# Design review: a minibinder against a Rhodobacterales haem-NO-binding protein

This site on a haem-NO-binding protein from Rhodobacterales mixes two kinds of chemistry. Its helices present many aromatic and aliphatic side chains, with acidic and basic groups beside them and in the adjoining loops. A binder has to cover the nonpolar surface while leaving the polar groups either a partner or access to water.

Target sequence: MKGVVFVELIRMAESVMGEEAVDDILESVDLESDGAFSVVGNYPCSELMALVDAFGTYLDAPVDALQAKFGHWMFARFVEGYPAFFEGKHDGFDMLDSIENEVHVEVRKLYPEVELPTFATERPGEGQLKMVYASERPLQHFCRGMLESCMDHFGHTYTVDMQESSAQGQHRAEFLVQKVA

Starting minibinder, 69 residues: HREVVDRVIELLRNEQVEEAFRVAERYTRENPGMPPRLARAFFAVHDLPLMSDDDNTIEIAVDLLEAVR

Computed backbone of the complex, before any changes:
Amino acid sequence: MKGVVFVELIRMAESVMGEEAVDDILESVDLESDGAFSVVGNYPCSELMALVDAFGTYLDAPVDALQAKFGHWMFARFVEGYPAFFEGKHDGFDMLDSIENEVHVEVRKLYPEVELPTFATERPGEGQLKMVYASERPLQHFCRGMLESCMDHFGHTYTVDMQESSAQGQHRAEFLVQKVA
Amino acid sequence: HREVVDRVIELLRNEQVEEAFRVAERYTRENPGMPPRLARAFFAVHDLPLMSDDDNTIEIAVDLLEAVR
């Protein structure tokens, strides 16, 4: 995993539990990186999972809930940092469409075999969006967190039904989002 | 816009990735009327290293920036 993932996770953890608690946790976890991550570096996924487990233990929170919290945090950071990209969307469904259809499509045009998760969307009915997360990374709940923050950002009232499936190193989750009238 | 794109490319090529993020974020916040293609490209500079494990994420980000007008 790229070091930027770890840097952002640590920043979120500091915002929730404070720098001293995070420093203590980083010193207690046996990481090859020694808790010092460079945004350009590559680190084992096992080190990410070890950090998520340690933060979850401190917060008395399940791993899936902590991933969703990280998704909420990252979405807020992207909206704050890149408002010109996000302000052009009409509602939460348009926003959810845009990552795959406006950003990752351009990456795949240049690099058709790039290692990149998919966020396929469709509109099965009125007030409904279906999103399929598919990746080699087990970050379905991070995707759920970003989805939730996206809908909340536009002030929607909604429900989310999540159906997980995985096969042979591919993590897949299907989200059915329904706006509530 | 070309000057800021060249600045971000230079920073990425020098492995100053955090500074590249800060420059792209600051420009995006300060220029709400920027071309949509440029706004997408600057978002992608940050999104790509977060979402992809590809060894070439910096090179891909540079190529995306070189493609914008």

Every structure and every effect on binding described here is computed, not measured.

At the start, binder helix 3 lies along the target's hydrophobic surface around F78, Y82 and F85. Helix 2 runs from target V39 to P83, helix 4 sits against target Y111, and the loop after helix 3 meets target K2 and E115. Each candidate is made from the baseline, meaning the best design so far, and is compared with it.

## Helix 3 and its neighbours on helix 2

The P49F mutation seems to help greatly, with predicted binding far above that of the starting design. This helix 3 proline only grazes target K2, V4 and V5, whereas phenylalanine rests against V4. Elsewhere, binder D53 gains a hydrogen bond to the backbone of target M1, and binder D55 gains one to target N42. Binder H46 loses its bond to target E8, and binder M51 leaves target F142 and M146.

The benefit may come from covering the valine, from restoring a helical backbone NH that proline lacks, or from the adjusted loop. F49 is carried forward in the new baseline.

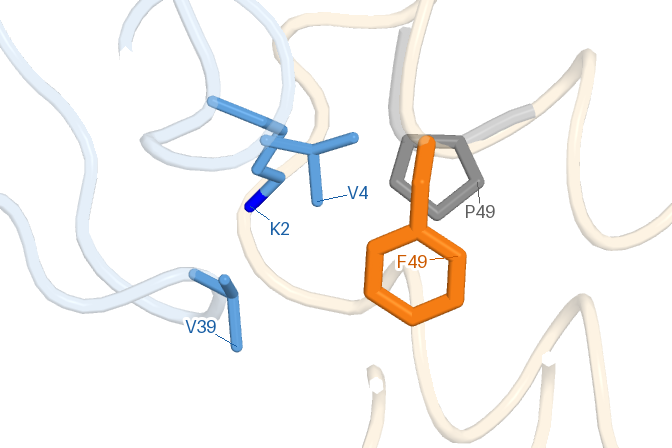
P49F beside target K2, V4 and V39, with the old side chain in gray, the new one in orange and target residues in blue. Here and below, any dashes link polar atoms that lie close in one sampled model; a bond that most other predictions lack is treated as absent in the text.

If E18Y + D47M is applied, binding is predicted to go down. On helix 2, E18 forms a salt bridge with target R11. Tyrosine gives that up, lying against target V4, V7, E8 and V39 and hydrogen bonding to E8. On helix 3, D47 trades its hydrogen bond to target H104 for methionine contacts with target F78 and I99. Binder S52 also loses its bond to the backbone of target E115. The added packing may not repay the lost polar interactions, but neither mutation can be blamed alone, and both are dropped.

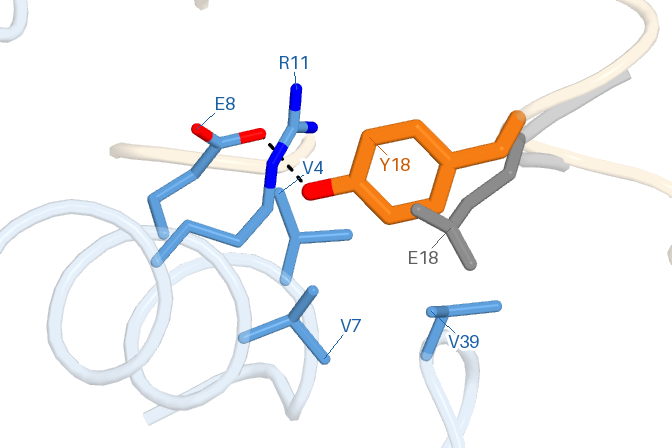
E18Y with target V4, V7, E8, R11 and V39.

Against the baseline, F49D is predicted to be far weaker. The phenylalanine that covers target V4 is gone, and the candidate cannot be placed reliably on the target, so there are no new contacts to read. Aspartate is a poor helix former and costly to strip of water, either of which could count against it beside a valine. F49 stays.

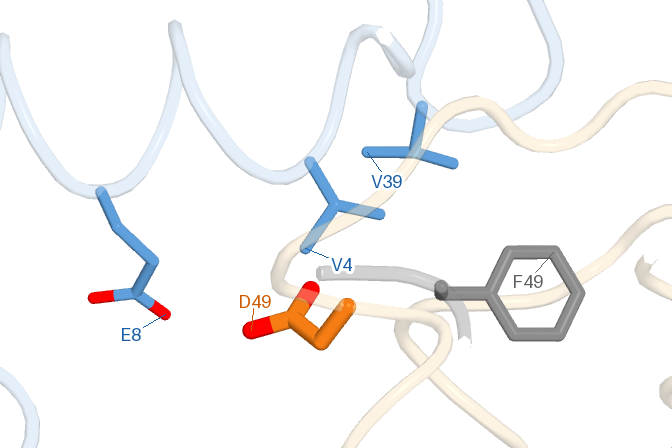
F49D laid onto the baseline's pose, with target V4, E8 and V39.

Predicted affinity after F43K stands far below that of the baseline. F43 reaches from helix 3 into a pocket lined by target F78, Y82, F85, F86, I99 and V103. With lysine, no dependable bound arrangement emerges. The likely reason is that a flexible, charged side chain neither fills the space of the ring nor finds a countercharge in that lining. F43 is retained.

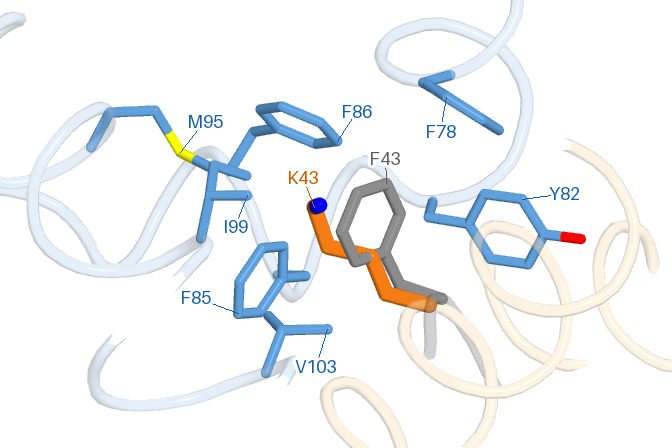
F43K laid onto the baseline's pose, among target F78, Y82, F85, F86, M95, I99 and V103.

## The rim and the loop after helix 3

With E25L + N56F on the binder, computed binding is down relative to the baseline. Leucine on helix 2 touches target G81 and Y82, just as glutamate does. In the loop, N56 only brushes target Y111, and phenylalanine finds no stable partner. The hydrogen bond from binder D55 to target N42 disappears, as do the contacts of binder R29 with target P83 and binder R40 with target E102. A disturbed loop is one plausible cause, though the mutations are not separated here. Neither is kept.

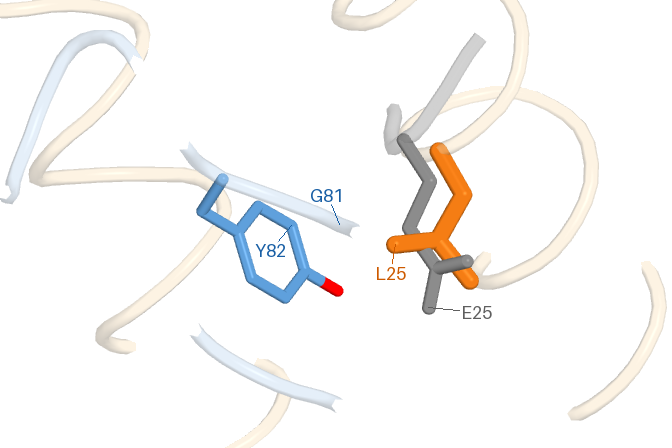
E25L beside target G81 and Y82.

The F49Y + D54R change seems to hurt predicted binding. Tyrosine at 49 keeps the contact with target V4 and adds target K2. Arginine in the loop preserves the backbone hydrogen bond to target K2 and the contact with V114, but loses the bond that D54 makes to the backbone of target E115. Binder S52 and D53 also lose hydrogen bonds to the target backbone.

Replacing an acid near target E115 looks attractive on charge alone, yet the loop's hydrogen bonds may be worth more. The tyrosine hydroxyl could also contribute to the loss. The baseline stands.

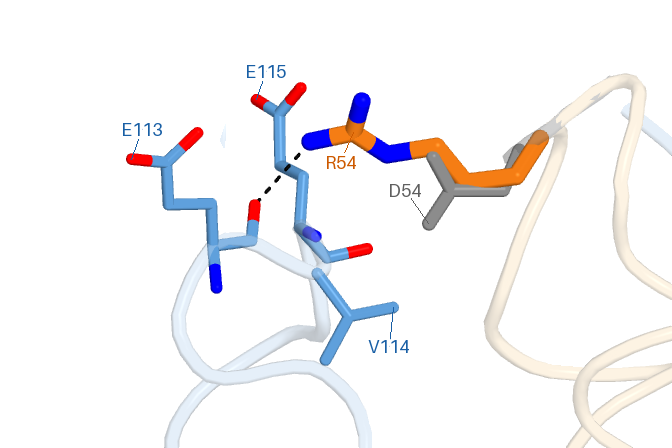
D54R with target E113, V114 and E115.

If E15G + R40T is applied, binding is expected to stay flat. Loop position 15 hardly reaches target V40 with either residue. On helix 3, threonine keeps the arginine's contact with target F85 but not with E102, and binder A39 slips away from F85. These rim contacts appear to carry little weight, and the pair is not adopted.

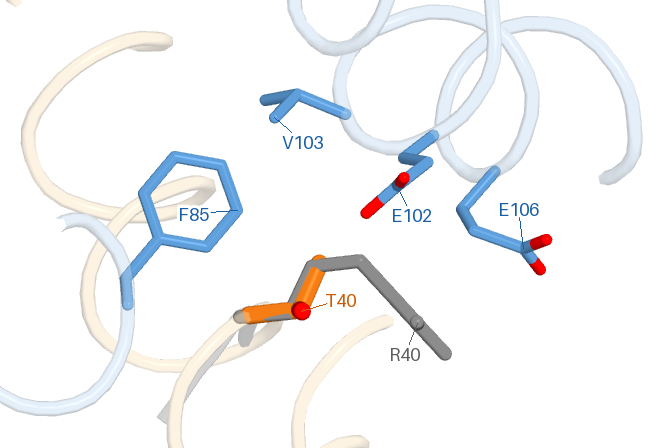
R40T with target F85, E102, V103 and E106.

Compared with the baseline, A44W is far weaker in the prediction. The helix 3 alanine makes only glancing contact with target V103. Tryptophan spreads over target E102, V103 and E106 and hydrogen bonds to the E102 backbone. However, binder R40 loses target E102, and binder L64 loses target E106 and L110. The large ring may act as a wedge that keeps helix 4 from settling on the target, despite making contacts of its own. Alanine stays.

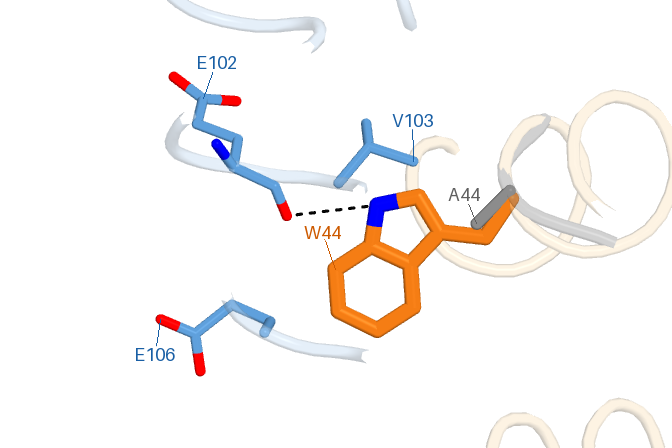
A44W against target E102, V103 and E106.

Modelled affinity after E25I stands level with that of the baseline. Isoleucine meets the same target residues as glutamate, G81 and Y82, so the charge at this helix 2 position appears dispensable. This makes N56F the likelier cause of the E25L + N56F result, although leucine and isoleucine are not interchangeable. The baseline is unchanged.

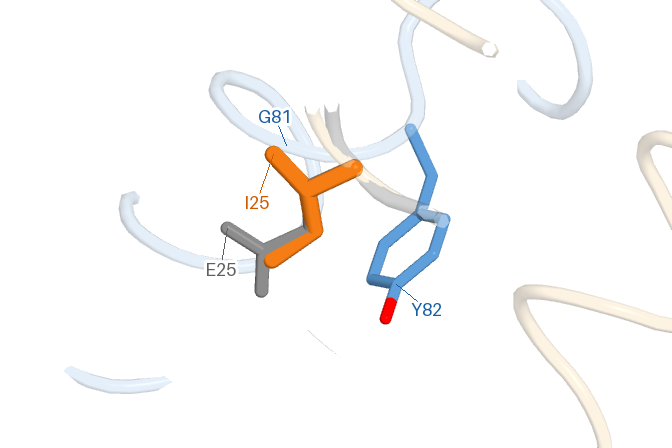
E25I beside target G81 and Y82.

D53W + T57E leaves predicted binding flat. In the loop, D53 hydrogen bonds to the backbone of target M1 but sits near the like charge of target E115. Tryptophan instead hydrogen bonds with E115 and lies across target E115, L116, P117, E136 and R137. On helix 4, glutamate adds a salt bridge to the threonine's existing contact with target K2, and binder M51 regains target F142 and M146. The contacts do not explain why this richer interface brings no gain, and neither mutation is carried forward.

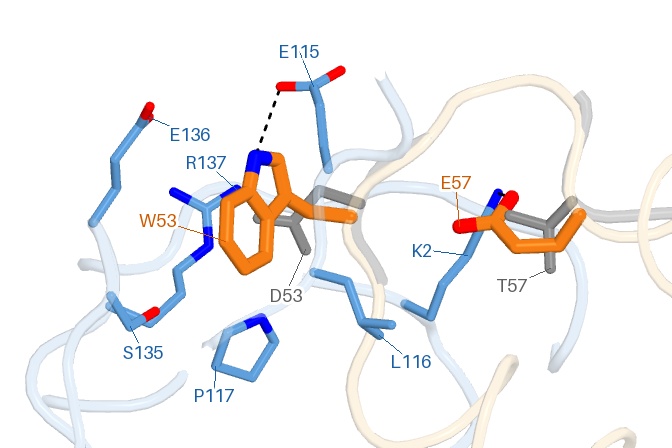
D53W + T57E with target K2, E115, L116, P117, S135, E136 and R137.

The R29Q + R40V change seems to do nothing to computed binding. Glutamine on helix 2 maintains the contact with target P83 and adds a hydrogen bond to the backbone of target E80. Valine on helix 3 touches target F85 and E102, as arginine does. Neither positive charge appears essential, but the baseline keeps both arginines.

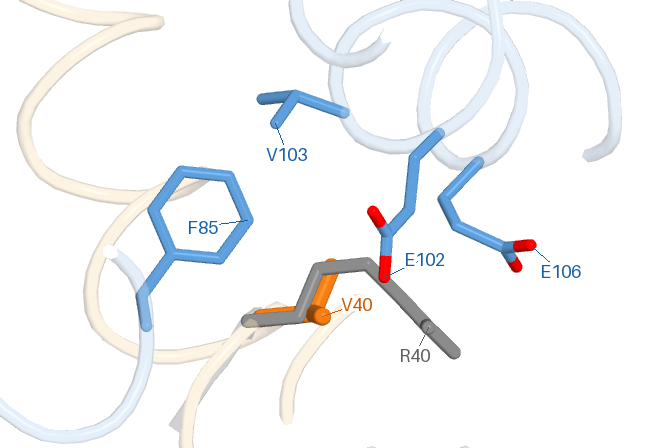
R40V with target F85, E102, V103 and E106.

If E15G is applied alone, binding is predicted to hold steady. Glutamate and glycine both sit at the fringe of target V40, so there is little interaction to lose in this binder loop. The result agrees with the earlier candidate containing E15G, and E15 remains.

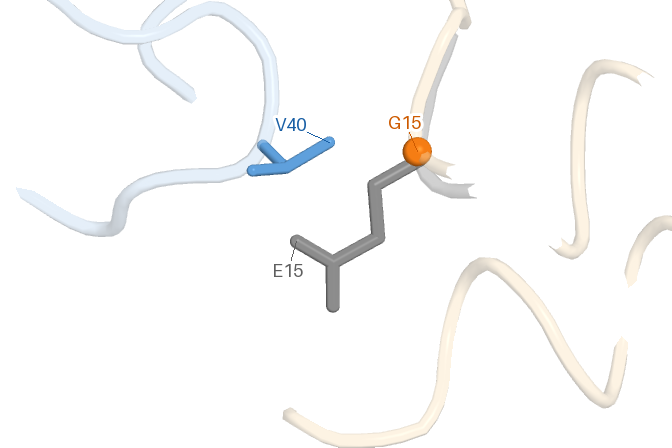
E15G near target V40.

## The hydrophobic groove and its borders

Against the baseline, E25Q + D47Y is predicted to be stronger. Glutamine on helix 2 stays against target G81 and Y82 and adds a hydrogen bond to Y82. Tyrosine on helix 3 preserves the aspartate's hydrogen bond to target H104 while laying its ring against target I99, V103 and H104. Binder R40 gains a salt bridge with target E102, and binder M51 regains target F142.

Tyrosine may suit position 47 because it supplies both packing and a polar tip, whereas the earlier methionine supplies packing without the hydrogen bond. Neither mutation is tested alone, so the credit belongs to the pair. Both join F49 in the new baseline.

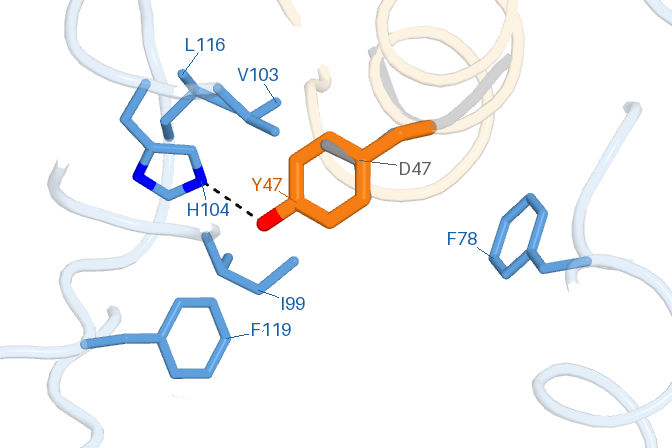
D47Y among target F78, I99, V103, H104, L116 and F119.

Predicted affinity after M51F is level with that of the new baseline. At the end of helix 3, both residues contact target P117, F119 and F142 and hydrogen bond through their backbone to target R137. Phenylalanine also reaches target M146, while binder L48 picks up target V107 and binder L50 picks up target V4. Methionine may already fill this nonpolar space adequately, and it is retained.

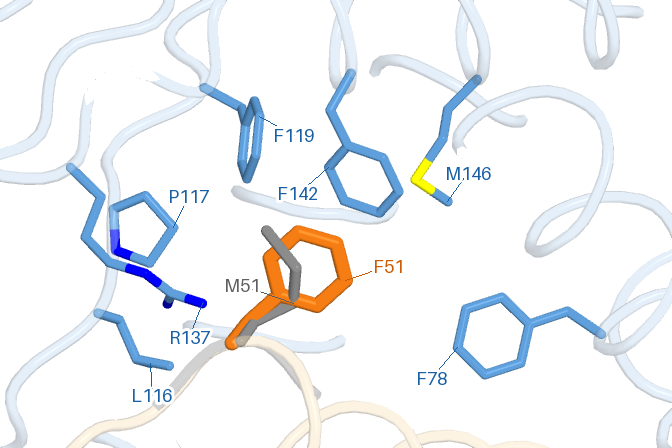
M51F among target F78, L116, P117, F119, R137, F142 and M146.

With A39V on the binder, modelled binding is flat. Valine on helix 3 sits against target A84 and F85, as alanine does, while binder M34 loses its contact with A84. There seems to be room for a slightly larger side chain but no reward for it, so A39 stays.

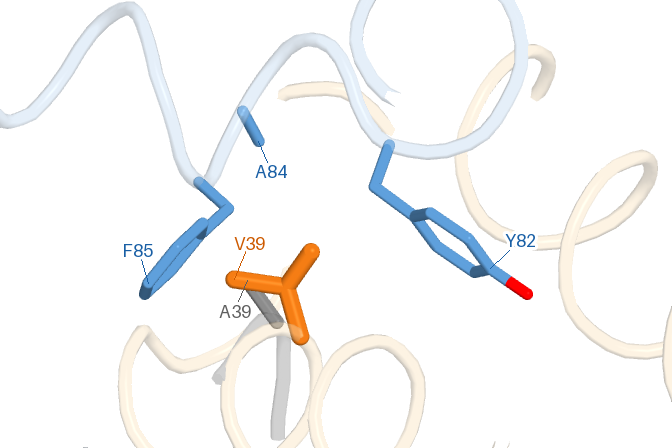
A39V beside target Y82, A84 and F85.

The D54S change seems to make no difference to predicted binding. Serine gives up the contact with target V114 but keeps the backbone hydrogen bond to target K2, which needs no particular side chain. The neighbouring loop bonds also survive, unlike in the candidate containing D54R, and this may explain the tolerance. D54 is kept.

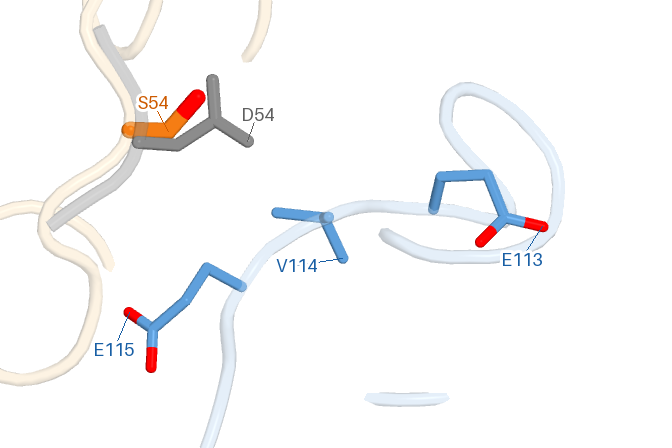
D54S with target E113, V114 and E115.

If F21W is applied, binding is expected to stay about the same. The larger helix 2 ring keeps target V4 and extends to target V39, and binder L48 gains target V107. In exchange, binder F49 loses target V4, and binder M51 loses its backbone bond to target R137. The rings at 21 and 49 may compete for the same valine, with gains and losses cancelling. The mutation is not adopted.

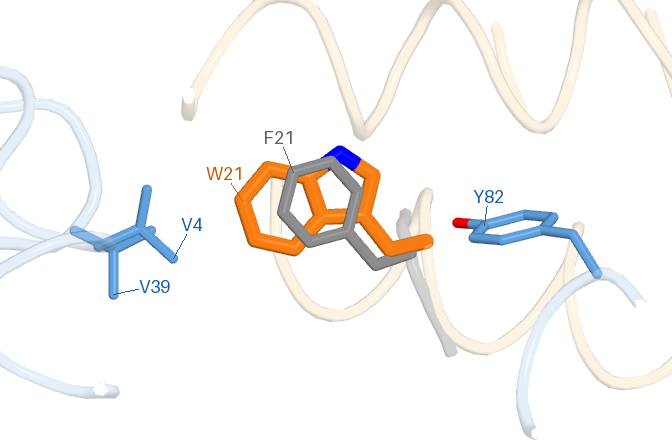
F21W with target V4, V39 and Y82.

## The interface as a whole

The best design is P49F + E25Q + D47Y. It is predicted to bind far better than the start, and its interface is modelled with confidence.

Final sequence: HREVVDRVIELLRNEQVEEAFRVAQRYTRENPGMPPRLARAFFAVHYLFLMSDDDNTIEIAVDLLEAVR

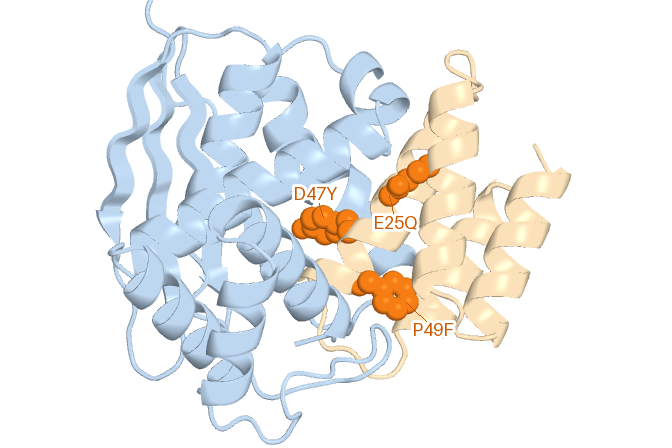
The whole final complex, with the target in pale blue, the binder in pale orange and the side chains changed by P49F + E25Q + D47Y as orange spheres.

The predictions favor an interface carried by binder helix 3, with phenylalanine at 43 in the aromatic pocket, phenylalanine at 49 against target V4, and a small residue at 44. They favor tyrosine at 47 together with glutamine at 25, a pair that combines packing with hydrogen bonds to target H104 and Y82. Position 51 accepts either methionine or phenylalanine. Binder H46 and L50 also line the groove, but no candidate tests them.

Around this core, the predictions suggest preserving the hydrogen bonds of binder loop 52–55 and the salt bridge from binder E18 to target R11, although that evidence comes from paired mutations. Binder positions 15, 21, 29, 39 and 40 tolerate the substitutions tried without gaining from them. The clearest things to avoid are a charge in place of the ring at 43 or 49 and bulk at 44. Extra contacts alone do not reliably raise predicted affinity, particularly when they displace those of neighbouring residues.